Designing a nanobody against a DUF4156 domain-containing protein

The target is a DUF4156 domain-containing protein from Gammaproteobacteria: MQNFRLIFLSLLIWGTFGCNEKPTDIITCNGTVSEGSIWVSISNNNQVTIGSSQFSESLLRSKHRLVKQSCESVIVMIQADKSAKNKVVYDTIQTIKAMGYQVAQ

The starting nanobody, numbered sequentially like the target: QVQLQESGGGLVQPGGSLRLSCAASGSISSFFQIGWYRQAPGKQREQVATIYKRGSIYYADSVKGRFTISRDNAKNTVYLQMNSLKPEDTAVYYCNAVWEVGPGDYRFSWGQGTQVTVSS

Co-folded model of the target and the binder:
Amino acid sequence: MQNFRLIFLSLLIWGTFGCNEKPTDIITCNGTVSEGSIWVSISNNNQVTIGSSQFSESLLRSKHRLVKQSCESVIVMIQADKSAKNKVVYDTIQTIKAMGYQVAQ
Amino acid sequence: QVQLQESGGGLVQPGGSLRLSCAASGSISSFFQIGWYRQAPGKQREQVATIYKRGSIYYADSVKGRFTISRDNAKNTVYLQMNSLKPEDTAVYYCNAVWEVGPGDYRFSWGQGTQVTVSS
């Protein structure tokens, strides 16, 4: 039981090293600015992520709540790879707009 | 739409200075925000300094007191004066602008980047 947890934690550490190369996640406020942002990425293989995590409405909502605690407003920034499928990009934008959030694309 | 062109990068010794320029194809006084990000190899792109439409200015803690962002609205250019440069400032520096196209609806652009290398 304990040995499986240690092996599992070791694998998670390796996965974390791989994920550190790419994450752009959130920009919070520090009292002198009022505008925060959350970066949503769409990769060339149509993976939609926030930082190193897979996109979901619940994840975006929790990140938005966190940023909104220190920022007056929050913009969700959609960074799509040039080769991402147009349908995936469009659907992602529409989902975020339907959640009531400000979007930059 | 809006095009951004960075210039002014180069190789400099620790303690040296560089001035980066970002020339925009649109009026910079009308942008929601414009500023500088940087990305070192293997790291995420980080915000360095930003001028917001309402006049407030953001600086990352790592550059406060050493870097100064400014603008020349007549030339549609934003500058980053970088003083007391450190090896840790080595990165590609990108200009970013955000503008509104409708209520709650924005666009942004990146420049192509300019390399800054601080090395003895």
């Amino acid at each position: 039981m304990q040995n499986f947890r240690l092996i599992f934690l070791s694998l998670l550490i390796w996965g974390t090293f791989g994920c550190n190369e790419k994450p752009t996640d959130i920009i919070t406020c520090n009292g002198t600015v009022s505008e925060g942002s959350i970066w949503v990425s769409i990769s060339n293989n149509n993976q939609v992520t926030i930082g190193s995590s897979q996109f979901s409405e619940s994840l975006l909502r929790s990140k938005h709540r966190l940023v909104k605690q220190s920022c007056e407003s929050v913009i969700v920034m959609i960074q799509a790879d040039k080769s991402a499928k147009n349908k995936v990009v469009y659907d992602t934008i529409q989902t975020i707009k339907a959640m009531g959030y400000q979007v930059a694309q | 739409q809006v095009q951004l062109q960075e210039s002014g990068g180069g190789l400099v010794q620790p303690g040296g200075s560089l001035r980066l320029s970002c020339a925009a194809s649109g009026s910079i006084s009308s942008f929601f925000q414009i500023g500088w990000y940087r990305q070192a190899p293997g790291k995420q792109r980080e915000q360095v300094a930003t001028i917001y439409k309402r006049g407030s200015i953001y600086y990352a803690d790592s550059v406060k007191g050493r870097f100064t962002i400014s603008r020349d609205n007549a030339k549609n250019t934003v500058y980053l004066q970088m003083n007391s440069l450190k090896p840790e400032d080595t990165a590609v520096y990108y200009c970013n602008a955000v503008w509104e196209v409708g209520p709650g609806d924005y666009r942004f652009s990146w420049g192509q980047g300019t390399q800054v290398t601080v090395s003895s």

Every structure and binding outcome here is a computational prediction, not a measurement.

Q: The first mutant pairs Y52M and F108N in the binder. Y52, in CDR2, rests against target V33 and E35. F108, in CDR3, contacts target W39, M77, I78, Q79, A104 and Q105, with a backbone hydrogen bond to Q105. Does predicted binding match, exceed or fall short of the starting design, our reference?

A: It falls far short, with no reliable binding pose. A small, polar asparagine probably suits the largely hydrophobic patch under F108 poorly, though Y52M may contribute.

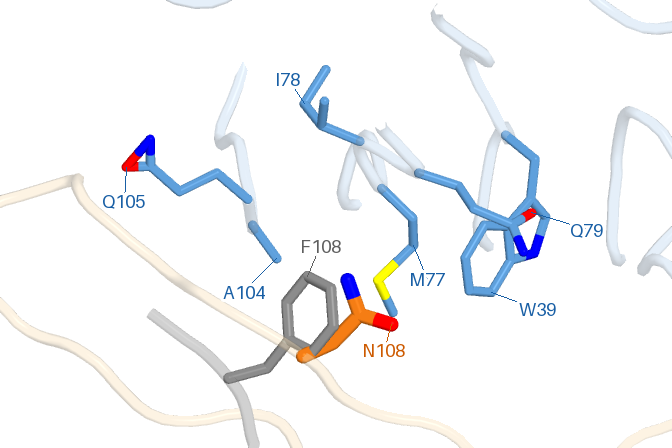
F108N beside target W39, M77, I78, Q79, A104 and Q105, with the old side chain gray, the new one orange and target residues blue. The close-ups each come from a single predicted structure, whose polar contacts are dashed; only those that persist from model to model count as bonds in the text.

Q: Is predicted binding gained or reduced when F108I alone puts a branched side chain on that patch?

A: Reduced. I108 keeps target W39, M77, A104 and Q105, but loses I78, Q79 and the backbone bond. Binder V98 picks up target M77, while binder Y37 leaves target I27 and binder W110 loses its hydrogen bond to target Q79. Hydrophobicity alone seems insufficient without the ring's reach.

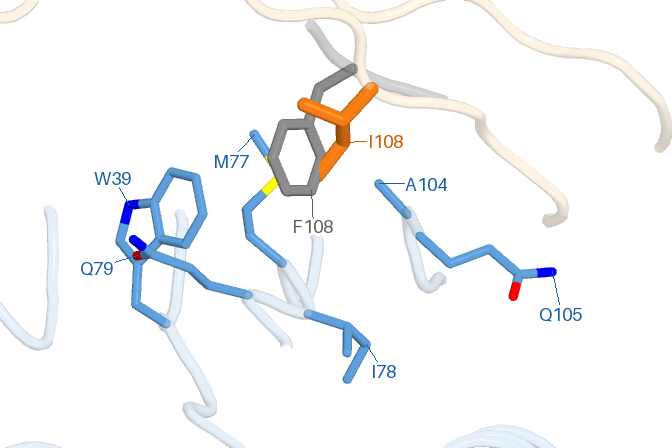
F108I with target W39, M77, I78, Q79, A104 and Q105.

Q: Binder Q33, in CDR1, has no stable target contact, while Y52 meets target V33 and E35. How does predicted binding shift, if at all, with Q33E and Y52F?

A: It shifts downward. F52 keeps both neighbors, E33 makes no lasting contact, and binder Y106 even adds a hydrogen bond to target Q102. The contacts don't explain the drop, though added negative charge near target E35 is a possibility.

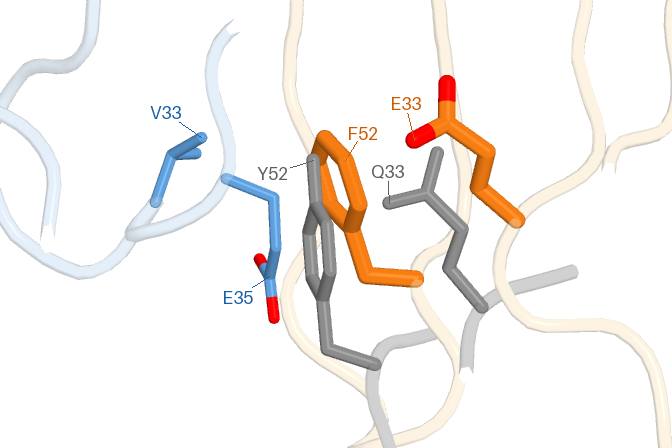
Y52F and Q33E with target V33 and E35.

Q: Next come Q33Y, I57F and Y58L. Binder Q33 is unengaged, and in CDR2, I57 grazes target T32 and V33 while Y58 grazes V33. Does predicted binding match, exceed or fall short of the reference?

A: It falls far short. Binder Y33 and V98 reach target M77, L58 settles against target V33, and F57 only brushes it. These added contacts leave the loss unexplained.

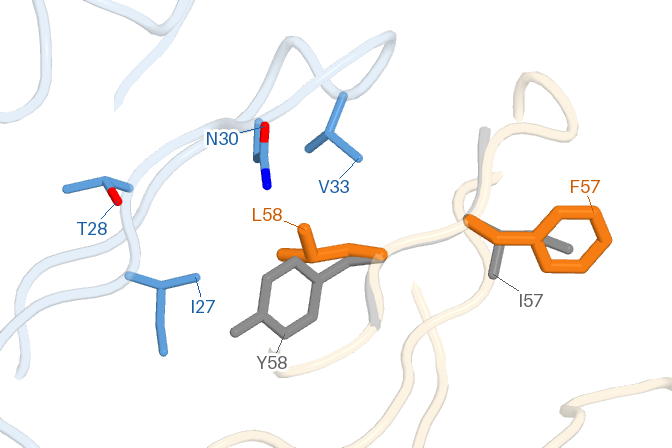
Y58L and I57F near target I27, T28, N30 and V33, with the old binder laid onto the new pose.

Q: In CDR3, G104 forms a backbone hydrogen bond with target V103, and F108 covers the patch around target W39 and M77. Is predicted binding gained or reduced with G104D and F108L?

A: Greatly reduced. D104 trades its backbone bond for a hydrogen bond to target Q102, and binder Y106 likewise leaves V103 and bonds to Q102. L108 keeps only target W39, M77 and A104, although binder V98 gains M77. Together the substitutions appear to unzip CDR3 from the target's strand.

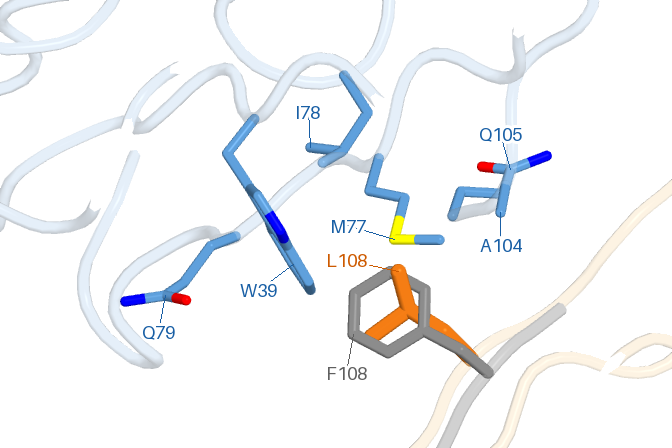
F108L with target W39, M77, I78, Q79, A104 and Q105.

Q: Binder F32, in CDR1, touches target E35 and I75, and E100, in CDR3, has no steady partner. Binder Y106 lies against target I75, Q102, V103 and A104, pairing its backbone with V103 and Q105. How does predicted binding shift with F32L, E100R and Y106F?

A: It shifts upward, and this mutant becomes the reference. F106 preserves the tyrosine's contacts, L32 keeps only E35, and R100 finds no partner. Shedding a hydroxyl beside hydrophobic residues could help, as could positive charge facing a site with several glutamates, but no substitution can be credited individually.

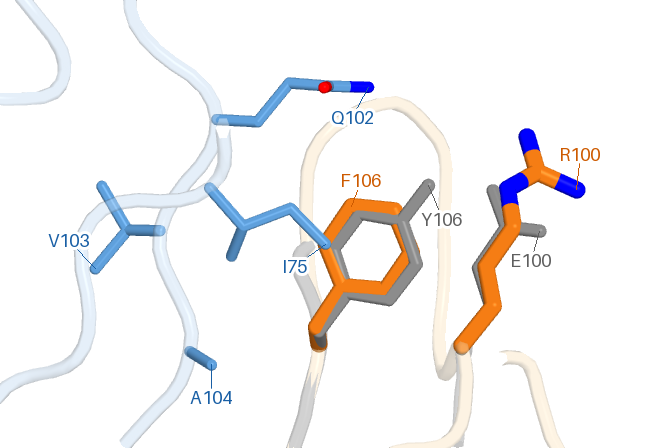
Y106F and E100R with target I75, Q102, V103 and A104.

Q: In CDR2, R54 forms a salt bridge with target E72, and Y58 skims target V33. With R54E and Y58D, does predicted binding match, exceed or fall short of the reference?

A: It falls far short, and no dependable pose emerges. E54 would probably repel its former partner, and D58 would bring a charge to a nonpolar valine.

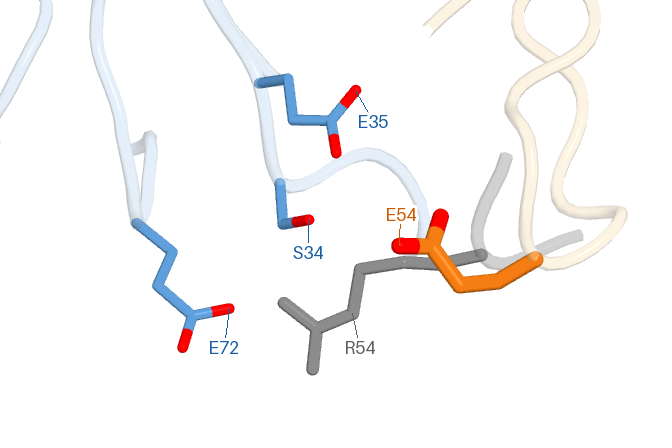
R54E near target S34, E35 and E72, with the mutant laid onto the earlier pose.

Q: Binder L32 touches target E35, and F108 covers the W39 patch. In CDR2, S56 nestles against target T32 and V33 and hydrogen-bonds to the T32 backbone. Is predicted binding gained or reduced with L32I, S56I and F108I?

A: Sharply reduced, with no convincing placement on the target. F108I was already unfavorable alone, and replacing the small, polar serine with isoleucine may compound the damage.

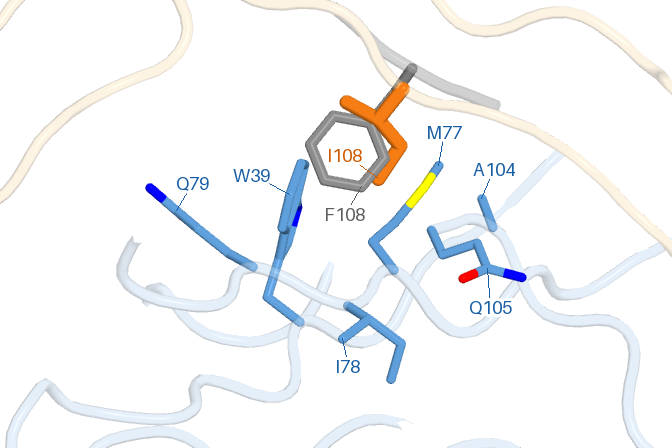
F108I beside target W39, M77, I78, Q79, A104 and Q105.

Q: In CDR2, R54 pairs with target E72, S56 bonds to target T32, and I57 lightly touches target T32 and V33. How does predicted binding shift with R54Y, S56G and I57V?

A: It shifts downward. Y54 has no steady partner. G56 bonds to T32 through its backbone but gives up the serine's packing, and V57 remains peripheral. The missing salt bridge and thinner packing are plausible causes.

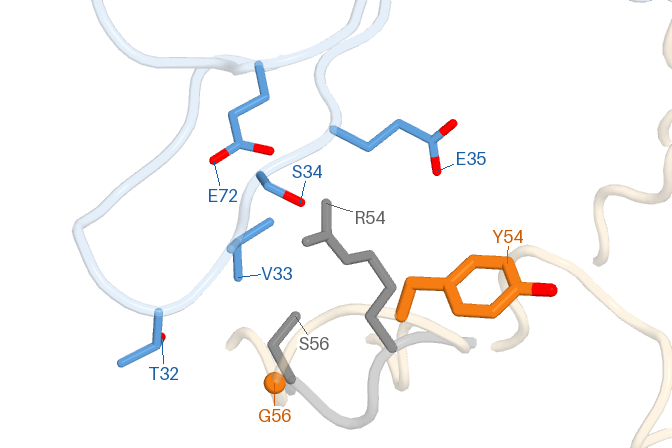
S56G and R54Y with target T32, V33, S34, E35 and E72.

Q: In CDR3, D105 forms a salt bridge with K97 on a target helix, F106 lies across target I75 and Q102 to A104, and R107 leans on target Q105. With D105E, F106V and R107L, does predicted binding match, exceed or fall short of the reference?

A: It falls far short, without a trustworthy pose. Glutamate preserves the charge at 105, but valine is probably too short to replace the ring at 106. Any of the three substitutions could contribute.

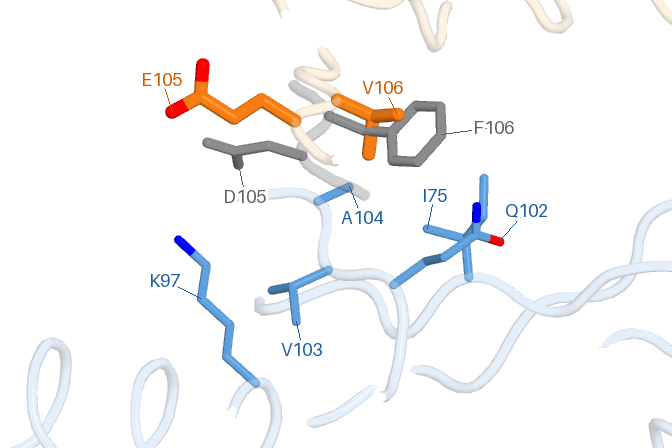
F106V and D105E near target I75, K97, Q102, V103 and A104, with the mutant laid onto the earlier pose.

Q: Binder L32 contacts just E35 on the target. Is predicted binding gained or reduced with L32Y?

A: Gained, so L32Y joins the reference. Y32 keeps E35, restores the contact with target I75 and hydrogen-bonds to target S73. Its longer reach and polar tip likely suit this partly polar surface.

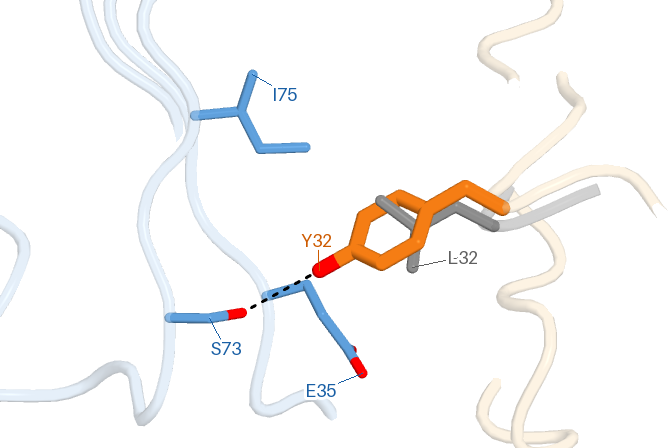
L32Y with target E35, S73 and I75.

Q: Binder Y32 engages target E35, S73 and I75, S56 now only grazes target T32, V33 and E35, and F106 lies along the target's V103 strand. How does predicted binding shift with Y32F, S56A and F106V?

A: It shifts far downward, leaving no credible pose. Two hydroxyls disappear along with the ring at 106. The starting design docked with F32, so suspicion falls more on the other substitutions, particularly the recurring valine.

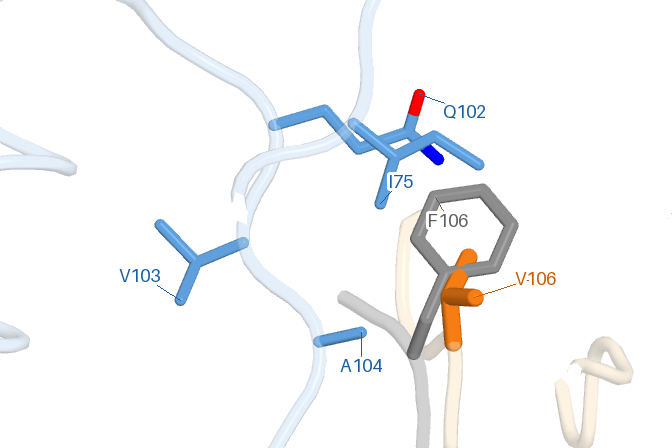
F106V beside target I75, Q102, V103 and A104.

Q: Binder Y32 touches target E35, S73 and I75, Y52 meets target V33 and E35, and R107 rests on target Q105. With Y32R, Y52H and R107N, does predicted binding match, exceed or fall short of the reference?

A: It falls far short. R32 forms a salt bridge with E35 and keeps I75 but loses S73. H52 hydrogen-bonds to E35 but leaves V33, and N107 only skims target A104 and Q105. The new polar links apparently cannot repay the lost contacts.

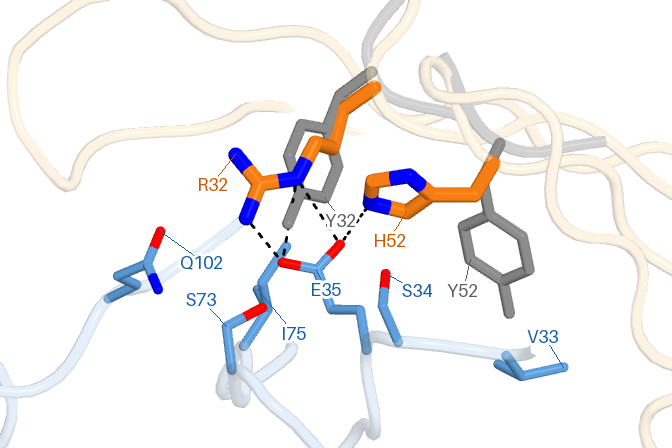
Y32R and Y52H with target V33, S34, E35, S73, I75 and Q102.

Q: In CDR3, V98 brushes target I75 and M77, and G104 pairs its backbone with target V103. Is predicted binding gained or reduced with V98I and G104A?

A: Reduced. I98 sits more firmly on M77, and A104 keeps the backbone bond while adding contact with target Q102. Nothing there explains the decline, though the loop may need glycine's conformational freedom.

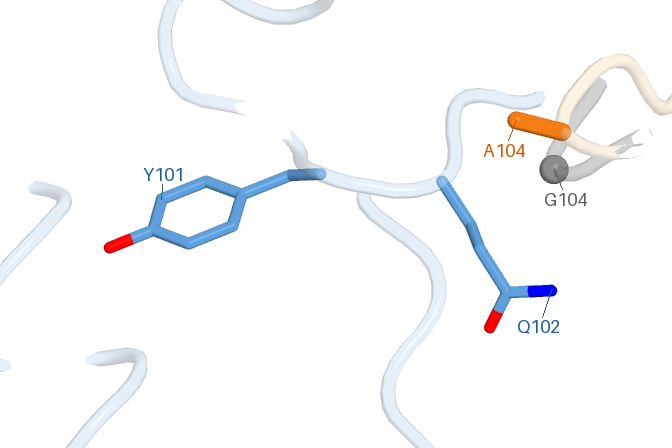
G104A near target Y101 and Q102, with the old binder laid onto the new pose.

Q: Binder Y32 contacts target E35, S73 and I75, while Y58 makes glancing contact with target V33. How does predicted binding shift with Y32Q and Y58L?

A: It shifts upward, and both substitutions enter the reference. Q32 gives up S73 and I75 but hydrogen-bonds to E35, and L58 fits against V33, as does binder S56. In the framework, Y37 gains a hydrogen bond to target W39, and K43 a salt bridge with target E21. The whole binder may be better seated. Y58L also appeared in an earlier, much poorer mutant, so its value is uncertain.

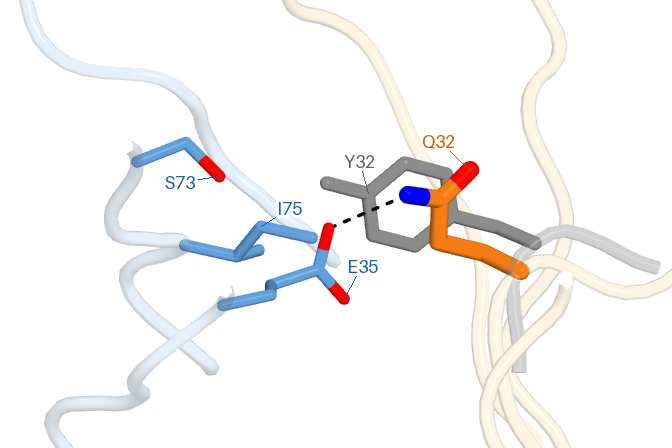
Y32Q with target E35, S73 and I75.

Q: Binder Q33 now hydrogen-bonds to target E35, and F106 still spans target I75 and Q102 to A104. With Q33D and F106V, does predicted binding match, exceed or fall short of the reference?

A: It falls far short, with no reliable pose. Aspartate would likely repel E35. Every mutant carrying V106 also lacks a dependable pose, though that substitution never appears alone.

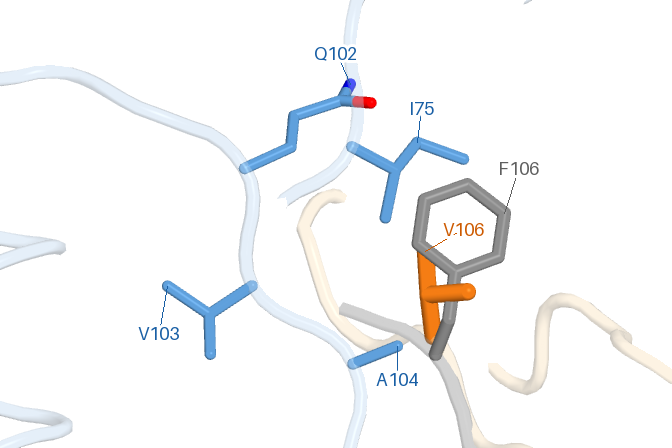
F106V beside target I75, Q102, V103 and A104.

The best design overall is the Y32Q and Y58L mutant, which differs from the start by F32Q, Y58L, E100R and Y106F. Its modelled interface is confident, and it is predicted to bind far better than the starting nanobody.

Its sequence: QVQLQESGGGLVQPGGSLRLSCAASGSISSFQQIGWYRQAPGKQREQVATIYKRGSILYADSVKGRFTISRDNAKNTVYLQMNSLKPEDTAVYYCNAVWRVGPGDFRFSWGQGTQVTVSS

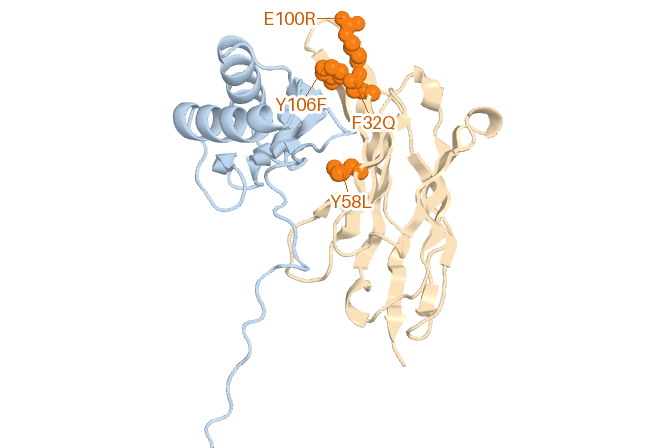
The final complex, with the target pale blue, the binder pale orange and side chains that differ from the start as orange spheres.

For this target, the predictions favor a CDR3 that pairs with the V103 to Q105 strand through the backbones of binder positions 104, 106 and 108. They favor glycine at 104 and aromatic rings at 106 and 108, with phenylalanine at 108 covering target W39 and M77. Binder D105 and R107 complete this stretch, and framework Y37 and W110 flank target W39.

In the other loops, they favor neutral hydrogen-bond donors at binder 32 and 33 facing target E35, and arginine at 54 for target E72. Binder Y52, a small polar S56 and, more tentatively, L58 suit the surface around target V33.

The predictions argue against smaller, nonaromatic side chains at binder 106 and 108, and against acidic ones at 33, 54 and 58. Most of these preferences come from combined substitutions, so they are less certain than the evidence for the ring at 108.